# Nanobody substitutions against 6-carboxy-5,6,7,8-tetrahydropterin synthase

Target, 6-carboxy-5,6,7,8-tetrahydropterin synthase from Actinomycetes: MYEAGTERGVRAFHTMPDMPPPEGEKHSHDYRLALVVSREQLDEKGMVVDLDVLVGALEDLTKQLQDNDLDEIVAPEIGKEAVTVEDFAHWVHGRIGAAIGTPGATLSVRVYENATEFGGYSGVLA

Starting nanobody, numbered sequentially along the chain: EVQLVESGGGLVQAGGSLRLSCVASGITVSTSLLAWYRQPPGNERDWVATIYLDTINYADSVKGRFTVSRDNAKNTLYLQMNSLEPEDTATYYCWDFGNNIWGQGTLVTVSS

Predicted structure:
Amino acid sequence: MYEAGTERGVRAFHTMPDMPPPEGEKHSHDYRLALVVSREQLDEKGMVVDLDVLVGALEDLTKQLQDNDLDEIVAPEIGKEAVTVEDFAHWVHGRIGAAIGTPGATLSVRVYENATEFGGYSGVLA
Amino acid sequence: EVQLVESGGGLVQAGGSLRLSCVASGITVSTSLLAWYRQPPGNERDWVATIYLDTINYADSVKGRFTVSRDNAKNTLYLQMNSLEPEDTATYYCWDFGNNIWGQGTLVTVSS
Repeated sequence: MYEAGTERGVRAFHTMPDMPPPEGEKHSHDYRLALVVSREQLDEKGMVVDLDVLVGALEDLTKQLQDNDLDEIVAPEIGKEAVTVEDFAHWVHGRIGAAIGTPGATLSVRVYENATEFGGYSGVLA
Repeated sequence: EVQLVESGGGLVQAGGSLRLSCVASGITVSTSLLAWYRQPPGNERDWVATIYLDTINYADSVKGRFTVSRDNAKNTLYLQMNSLEPEDTATYYCWDFGNNIWGQGTLVTVSS
């Protein structure tokens, strides 16, 4: 499969209800959002995806999130009270996927809370 | 406040043409990432096209028949639809990525 990708950092806040401090209190992470789009065949322009669109969408999304509370932005859209890294990855997948418009391609999203550990979501774009 | 208002839908015979408009307020169409989606009756929304700066991408099912354009003076996004087919019947929406705002939609019905 052919691949194209980008990543961007963003600081955001959240709370994990029913957990002891510090997780049960509002706290922040410096997330790294890593995006990879893959296809079996290149498009007619010889690309997996238009990288200007992918990069621009991620930049805009991280600006919306920067120093904001995921429980206010992400949680309402996914119908949950708290946002895990896996839920966050799934939400990012939906928003970026809708923007890049590459039906049949696979988008893989990884959300890192530190240098090495991540939660992710991958799925075929409709 | 961001608002998107679609118009131009209607009933058209197969082979015909329509131009849809999406009038935007609260955003600048020329610098925003915008998309057209459509929802056929009883089905999920399908991506039609995305426009961002100098880049326009189309779904395979509409390439060569549909064209996206902008009028920056009117802050309006257009979808020109030619050679319409019954399977193009859907409610068409414009979408603003930056604010996650959808218009109310405009219905296009293509009769055979």

All structures and outcomes here are computed predictions, with no binding measured experimentally.

## 1. Positions 55 and 100

The starting design receives T to G at position 55 (CDR2) and N to G at position 100 (CDR3). T55 rests against target D50 and V53, while N100 hydrogen-bonds to target E77 and touches R95.

The candidate ranks far lower and has no reliable predicted pose. Glycine removes both side chains and may loosen both loops, so either substitution could be responsible.

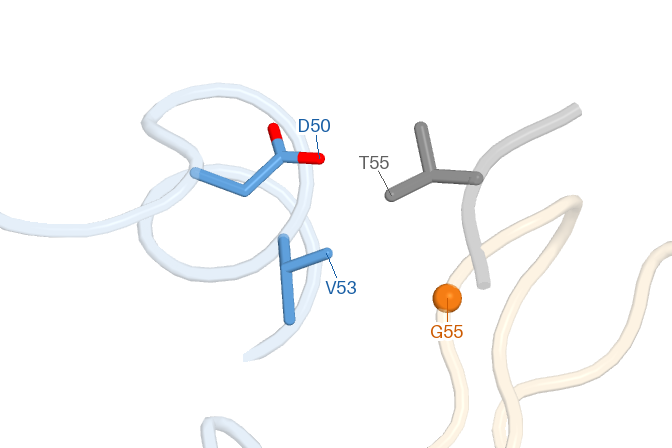
T to G at position 55 near target D50 and V53, with the old side chain gray, the new one orange and target residues blue. Throughout, dashed lines are the polar contacts of just the one model drawn; only those that persist from model to model count as bonds in the text.

## 2. Positions 52, 54 and 98

This candidate combines Y to K at position 52 and D to E at position 54 in CDR2 with G to I at position 98 in CDR3. Y52 contacts target D52, V53 and G56, D54 has no steady partner, and G98 makes a backbone hydrogen bond to target Q64.

Together they are expected to enhance affinity greatly, and the candidate becomes the current lead. K52 forms a salt bridge with target D60, while E54 stays unengaged. I98 lies against target D60 and Q64 and adds a backbone bond to R95. The charge pair and added packing may both contribute.

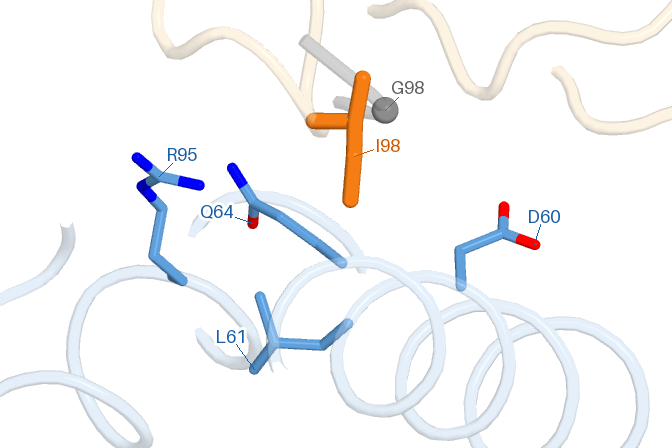
G to I at position 98, with target D60, L61, Q64 and R95.

## 3. Position 53

The substitution is L to K at position 53, a CDR2 site with no steady target contact.

The candidate ranks higher, and K53 is carried forward. The lysine also makes no steady contact, and nearby changes are small: binder K52 gains packing on target G56, while T50 loses some on A99. The contacts do not explain the gain, although positive charge may suit this acidic surface.

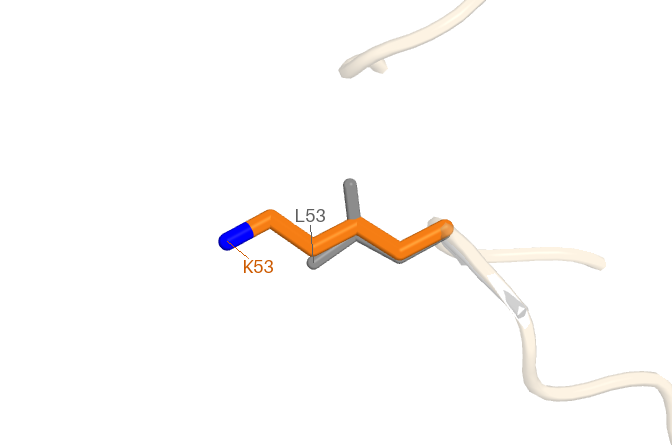
L to K at position 53, with no target residue close enough to draw.

## 4. Positions 55 and 97

T to R at position 55 accompanies F to V at position 97. T55 touches target V53. In CDR3, F97 sits among target A57, D60, L61, R95, I96 and A99, with a backbone hydrogen bond to R95.

A large reduction in affinity is expected, and no dependable pose emerges. Valine probably underfills the largely nonpolar site of F97, but the pairing leaves the cause open.

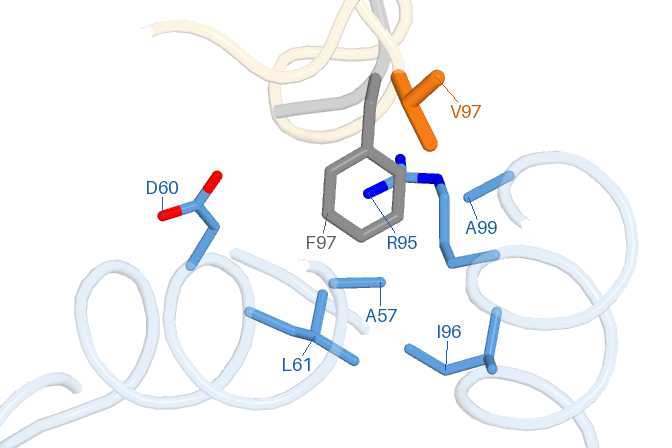
F to V at position 97, with target A57, D60, L61, R95, I96 and A99.

## 5. Positions 50 and 52

CDR2 receives T to F at position 50 and K to S at position 52. T50 hydrogen-bonds to the backbone of target A99, and K52 touches target G56 and pairs with D60.

This pair ranks far below the current lead, with the binder's placement uncertain. Phenylalanine lacks the hydroxyl and may crowd the interface, while serine cannot form a salt bridge.

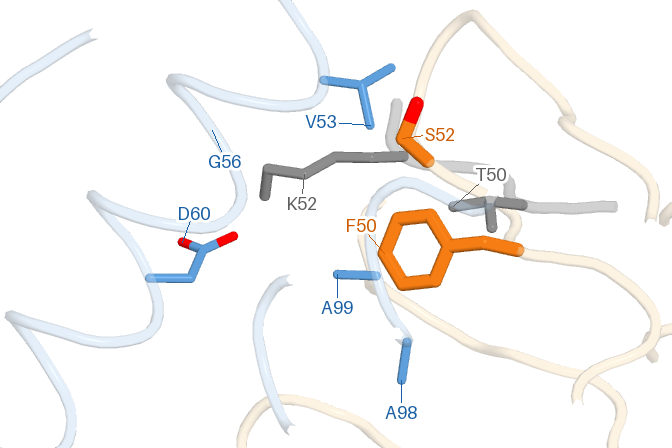
T to F at position 50 and K to S at position 52, with target V53, G56, D60, A98 and A99.

## 6. Positions 52 and 98

The substitutions are K to T at position 52 and I to T at position 98. Both original residues engage target D60, and I98 also touches target L61 and Q64.

The ranking is essentially unchanged, and the current lead stays. T52 only grazes target V53, but T98 hydrogen-bonds to target D60 and binder T55 gains a bond to target D50. These polar contacts may offset the lost salt bridge and packing.

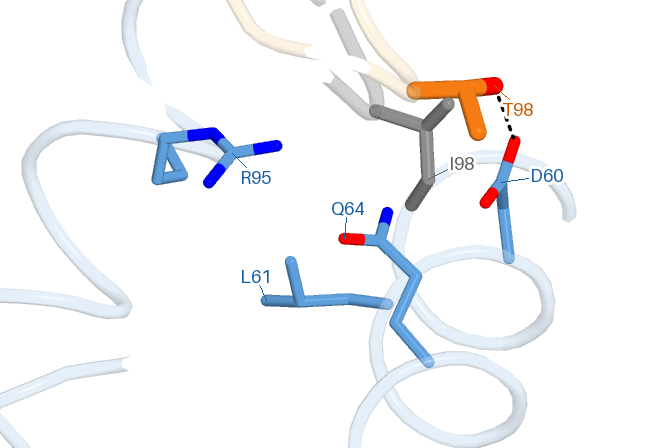
I to T at position 98, with target D60, L61, Q64 and R95.

## 7. Positions 57, 98 and 99

This candidate carries N to Y at position 57, I to L at position 98 and N to V at position 99. N57 in CDR2 hydrogen-bonds to target D50, I98 lies against target D60, L61 and Q64, and N99 in CDR3 brushes target R95.

It ranks far lower, without a trustworthy pose. Losing the N57 amide or reshaping CDR3 could each account for this.

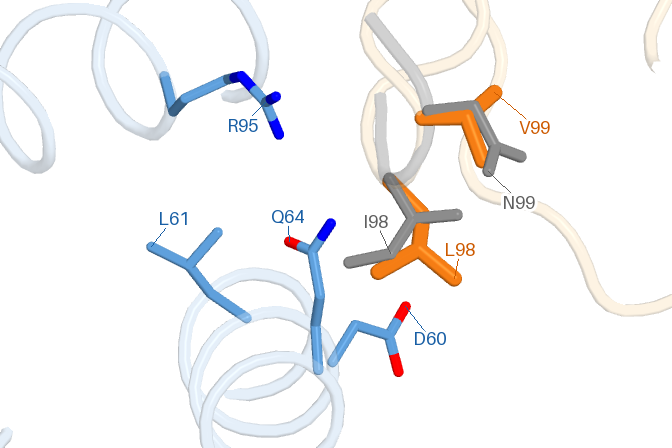
I to L at position 98 and N to V at position 99, overlaid on the earlier pose with target D60, L61, Q64 and R95.

## 8. Positions 55 and 95

T to S at position 55 is paired with W to F at position 95. T55 contacts target V53, and W95 in CDR3 covers target A98 and A99.

These conservative substitutions are expected to reduce affinity sharply, and the complex cannot be placed reliably. Both trim nonpolar surface, which may weaken the fit against these small target side chains.

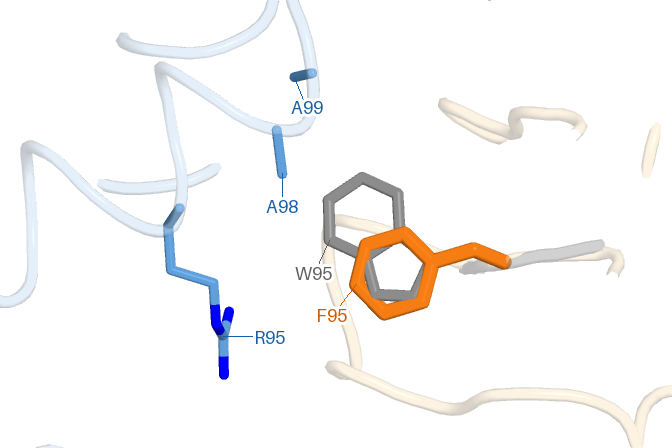
W to F at position 95, overlaid on the earlier pose with target R95, A98 and A99.

## 9. Positions 33, 55 and 100

The candidate combines L to W at position 33, T to A at position 55 and N to Y at position 100. L33 in CDR1 touches target A57 and A99, T55 touches target V53, and N100 touches target R95.

It falls far down the ranking, with no well-defined pose. The two larger aromatics may crowd the interface, though no substitution is isolated.

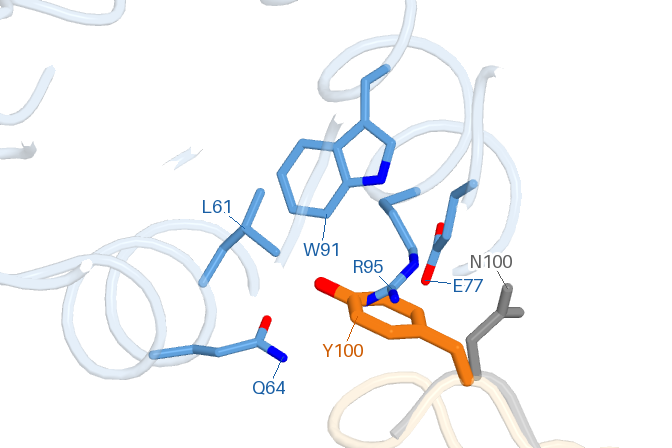
N to Y at position 100, overlaid on the earlier pose with target L61, Q64, E77, W91 and R95.

## 10. Position 97

F to L at position 97 replaces the ring nestled among target A57, D60, L61, R95, I96 and A99.

This alone is expected to reduce affinity greatly, and the predicted pose becomes unreliable. Hydrophobicity therefore seems insufficient here: the site probably needs the size and flat shape of phenylalanine.

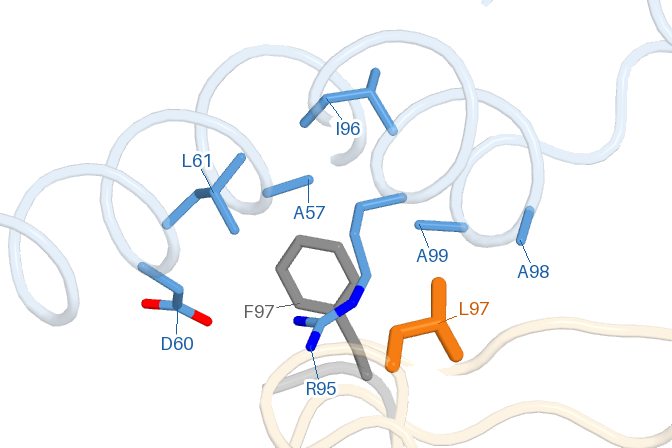
F to L at position 97, overlaid on the earlier pose with target A57, D60, L61, R95, I96, A98 and A99.

## 11. Position 98

The substitution is I to E at position 98. I98 packs against target D60, L61 and Q64, with backbone bonds to Q64 and R95.

The candidate ranks far lower, even though binder N100 regains its bond to target E77. E98 only skims target Q64 and R95. A carboxylate is probably repelled by target D60 and poorly suited to nonpolar L61.

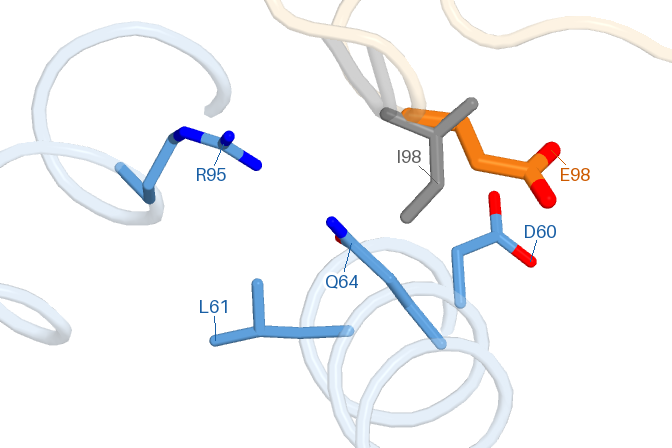
I to E at position 98, with target D60, L61, Q64 and R95.

## 12. Position 50

T to S at position 50 alters the residue that hydrogen-bonds to the backbone of target A99.

A steep drop in affinity is expected, and no reliable pose is found. Serine retains a hydroxyl, so that bond alone does not explain the result. Threonine's methyl group may orient the hydroxyl or fill a small space.

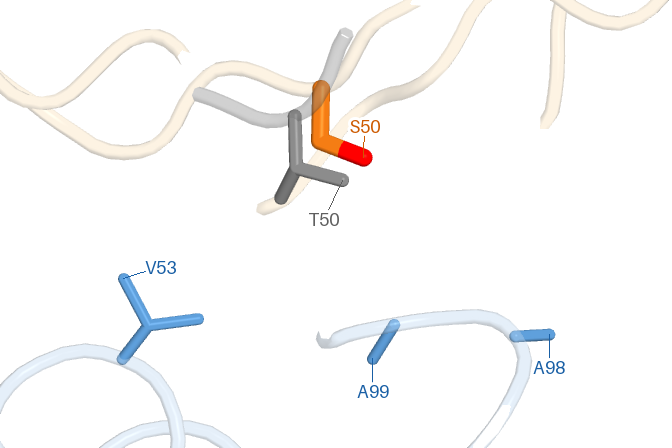
T to S at position 50, with target V53, A98 and A99.

## 13. Positions 52 and 55

K to Y at position 52 restores the starting residue, alongside T to R at position 55. K52 contacts target G56 and D60, while T55 touches target V53.

The pair is expected to enhance affinity and becomes the current lead. Y52 rests on target G56 and D60 and hydrogen-bonds to D60. R55 forms salt bridges with target D50 and D52 while still touching V53. Arginine plausibly complements this acidic patch, although the credit cannot be divided. Its tolerance here also implicates V97 in candidate 4.

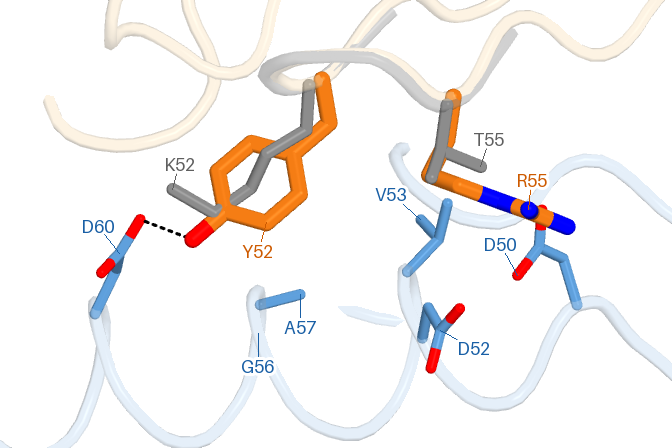
K to Y at position 52 and T to R at position 55, with target D50, D52, V53, G56, A57 and D60.

## 14. Positions 52 and 100

Y to L at position 52 comes with N to V at position 100. Y52 hydrogen-bonds to target D60, and N100 to target E77.

The candidate ranks far lower, and its pose shifts. L52 keeps only target G56, and V100 only target R95. Neither side chain can donate a hydrogen bond, which probably leaves both carboxylates less well satisfied.

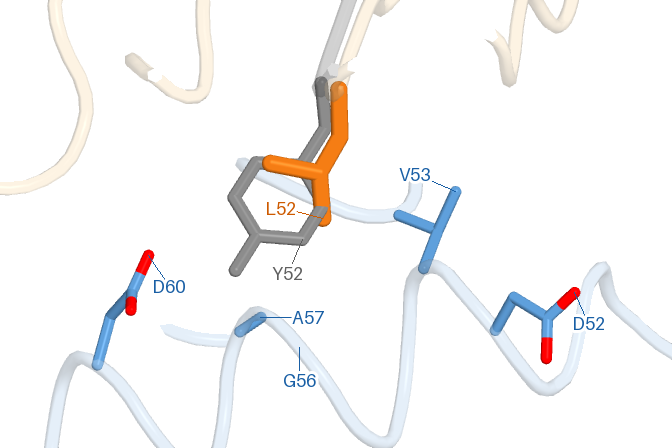
Y to L at position 52, with target D52, V53, G56, A57 and D60.

## 15. Positions 95 and 98

CDR3 receives W to H at position 95 and I to K at position 98. W95 covers target A98 and A99, and I98 contacts target D60, L61 and Q64.

Affinity is expected to be much reduced. H95 has no steady partner, K98 makes only glancing contacts, and binder Y52 loses its bond to target D60. Lysine forms no salt bridge with that aspartate, so the lost nonpolar packing apparently goes uncompensated.

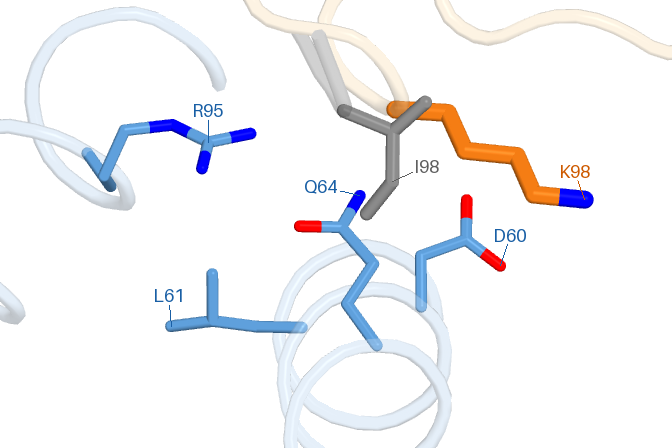
I to K at position 98, with target D60, L61, Q64 and R95.

## 16. Position 97

F to K at position 97 changes the residue lying among target A57, L61, R95, I96 and A99.

The result ranks far lower and lacks a credible pose. Lysine gives up the ring and would place a positive charge in mostly nonpolar surroundings near target R95, both probably unfavorable.

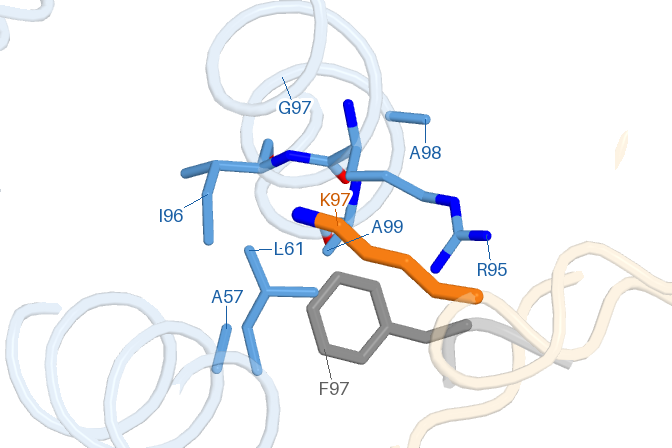
F to K at position 97, overlaid on the earlier pose with target A57, L61, R95, I96, G97, A98 and A99.

## 17. Positions 33 and 55

The substitutions are L to F at position 33 and R to Y at position 55. L33 touches target A57 and A99, and R55 pairs with target D50 and D52.

They are expected to reduce affinity substantially. F33 additionally reaches target V53, and Y55 lies against target D52 and V53, but both salt bridges disappear, as does the bond from binder Y52 to target D60. Aromatic packing seems a poor replacement, though F33 may also disturb the fit.

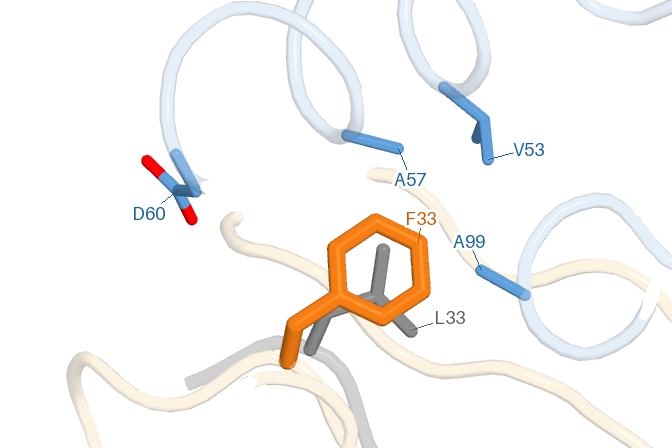
L to F at position 33, with target V53, A57, D60 and A99.

## 18. Position 98

I to G at position 98 reverts the residue that packs against target D60, L61 and Q64.

The candidate ranks lower. G98 keeps only the backbone bond to target Q64, while binder Y52 loses target D60 and binder F97 loses target I96. Isoleucine thus appears to supply packing and steady its neighbors, supporting a role in the gain of candidate 2.

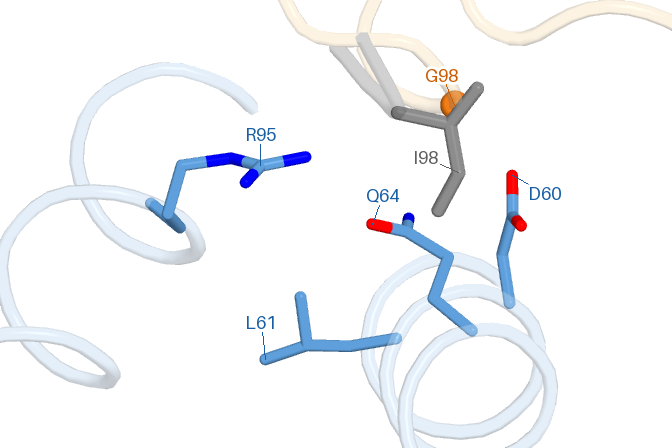
I to G at position 98, with target D60, L61, Q64 and R95.

## 19. Positions 57, 97 and 100

This candidate carries N to L at position 57, F to L at position 97 and N to T at position 100. N57 and N100 hydrogen-bond to target D50 and E77, respectively, and F97 fills its nonpolar site.

It ranks far lower. L57 touches target D50, V53 and I100, and T100 touches target R95, but both hydrogen bonds are gone. L97 reaches only target A57 and R95, consistent with the underfilling inferred for candidate 10.

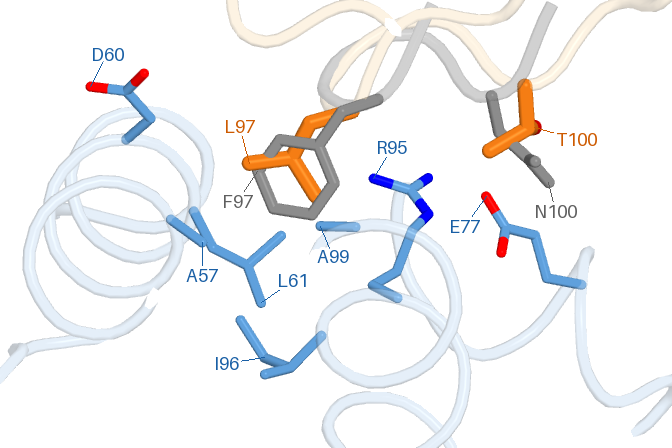
F to L at position 97 and N to T at position 100, with target A57, D60, L61, E77, R95, I96 and A99.

## Final design and target preferences

Candidate 13 is the best overall, ranking far above the start with a confidently predicted interface. It retains L to K at position 53, D to E at position 54, T to R at position 55 and G to I at position 98.

Final sequence: EVQLVESGGGLVQAGGSLRLSCVASGITVSTSLLAWYRQPPGNERDWVATIYKERINYADSVKGRFTVSRDNAKNTLYLQMNSLEPEDTATYYCWDFINNIWGQGTLVTVSS

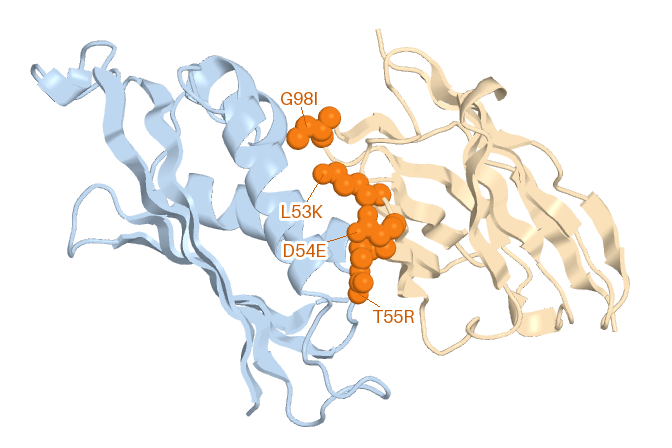
The final complex, with the target pale blue, the binder pale orange and side chains differing from the start as orange spheres.

The predictions favor a closely fitted nonpolar center on the target's helices. Binder F97 fills the site around target A57, L61 and I96, with I98 beside it and threonine at position 50 bonding to the target A99 backbone. Single substitutions support all three choices. Binder L33 and W95 also cover target alanines, but were varied only in combinations. The untested framework residues Y37, W47 and K63 engage target A98, the G101–P103 loop and E44, respectively.

Around this center, the predictions favor donors and positive charge facing target carboxylates: binder R55 for D50 and D52, Y52 for D60, N57 for D50 and N100 for E77. Lysine is also preferred to leucine at position 53, without direct contact. They disfavor smaller or charged residues at position 97, glutamate or glycine at 98, serine at 50, and combinations that trade the surrounding polar bonds for nonpolar bulk.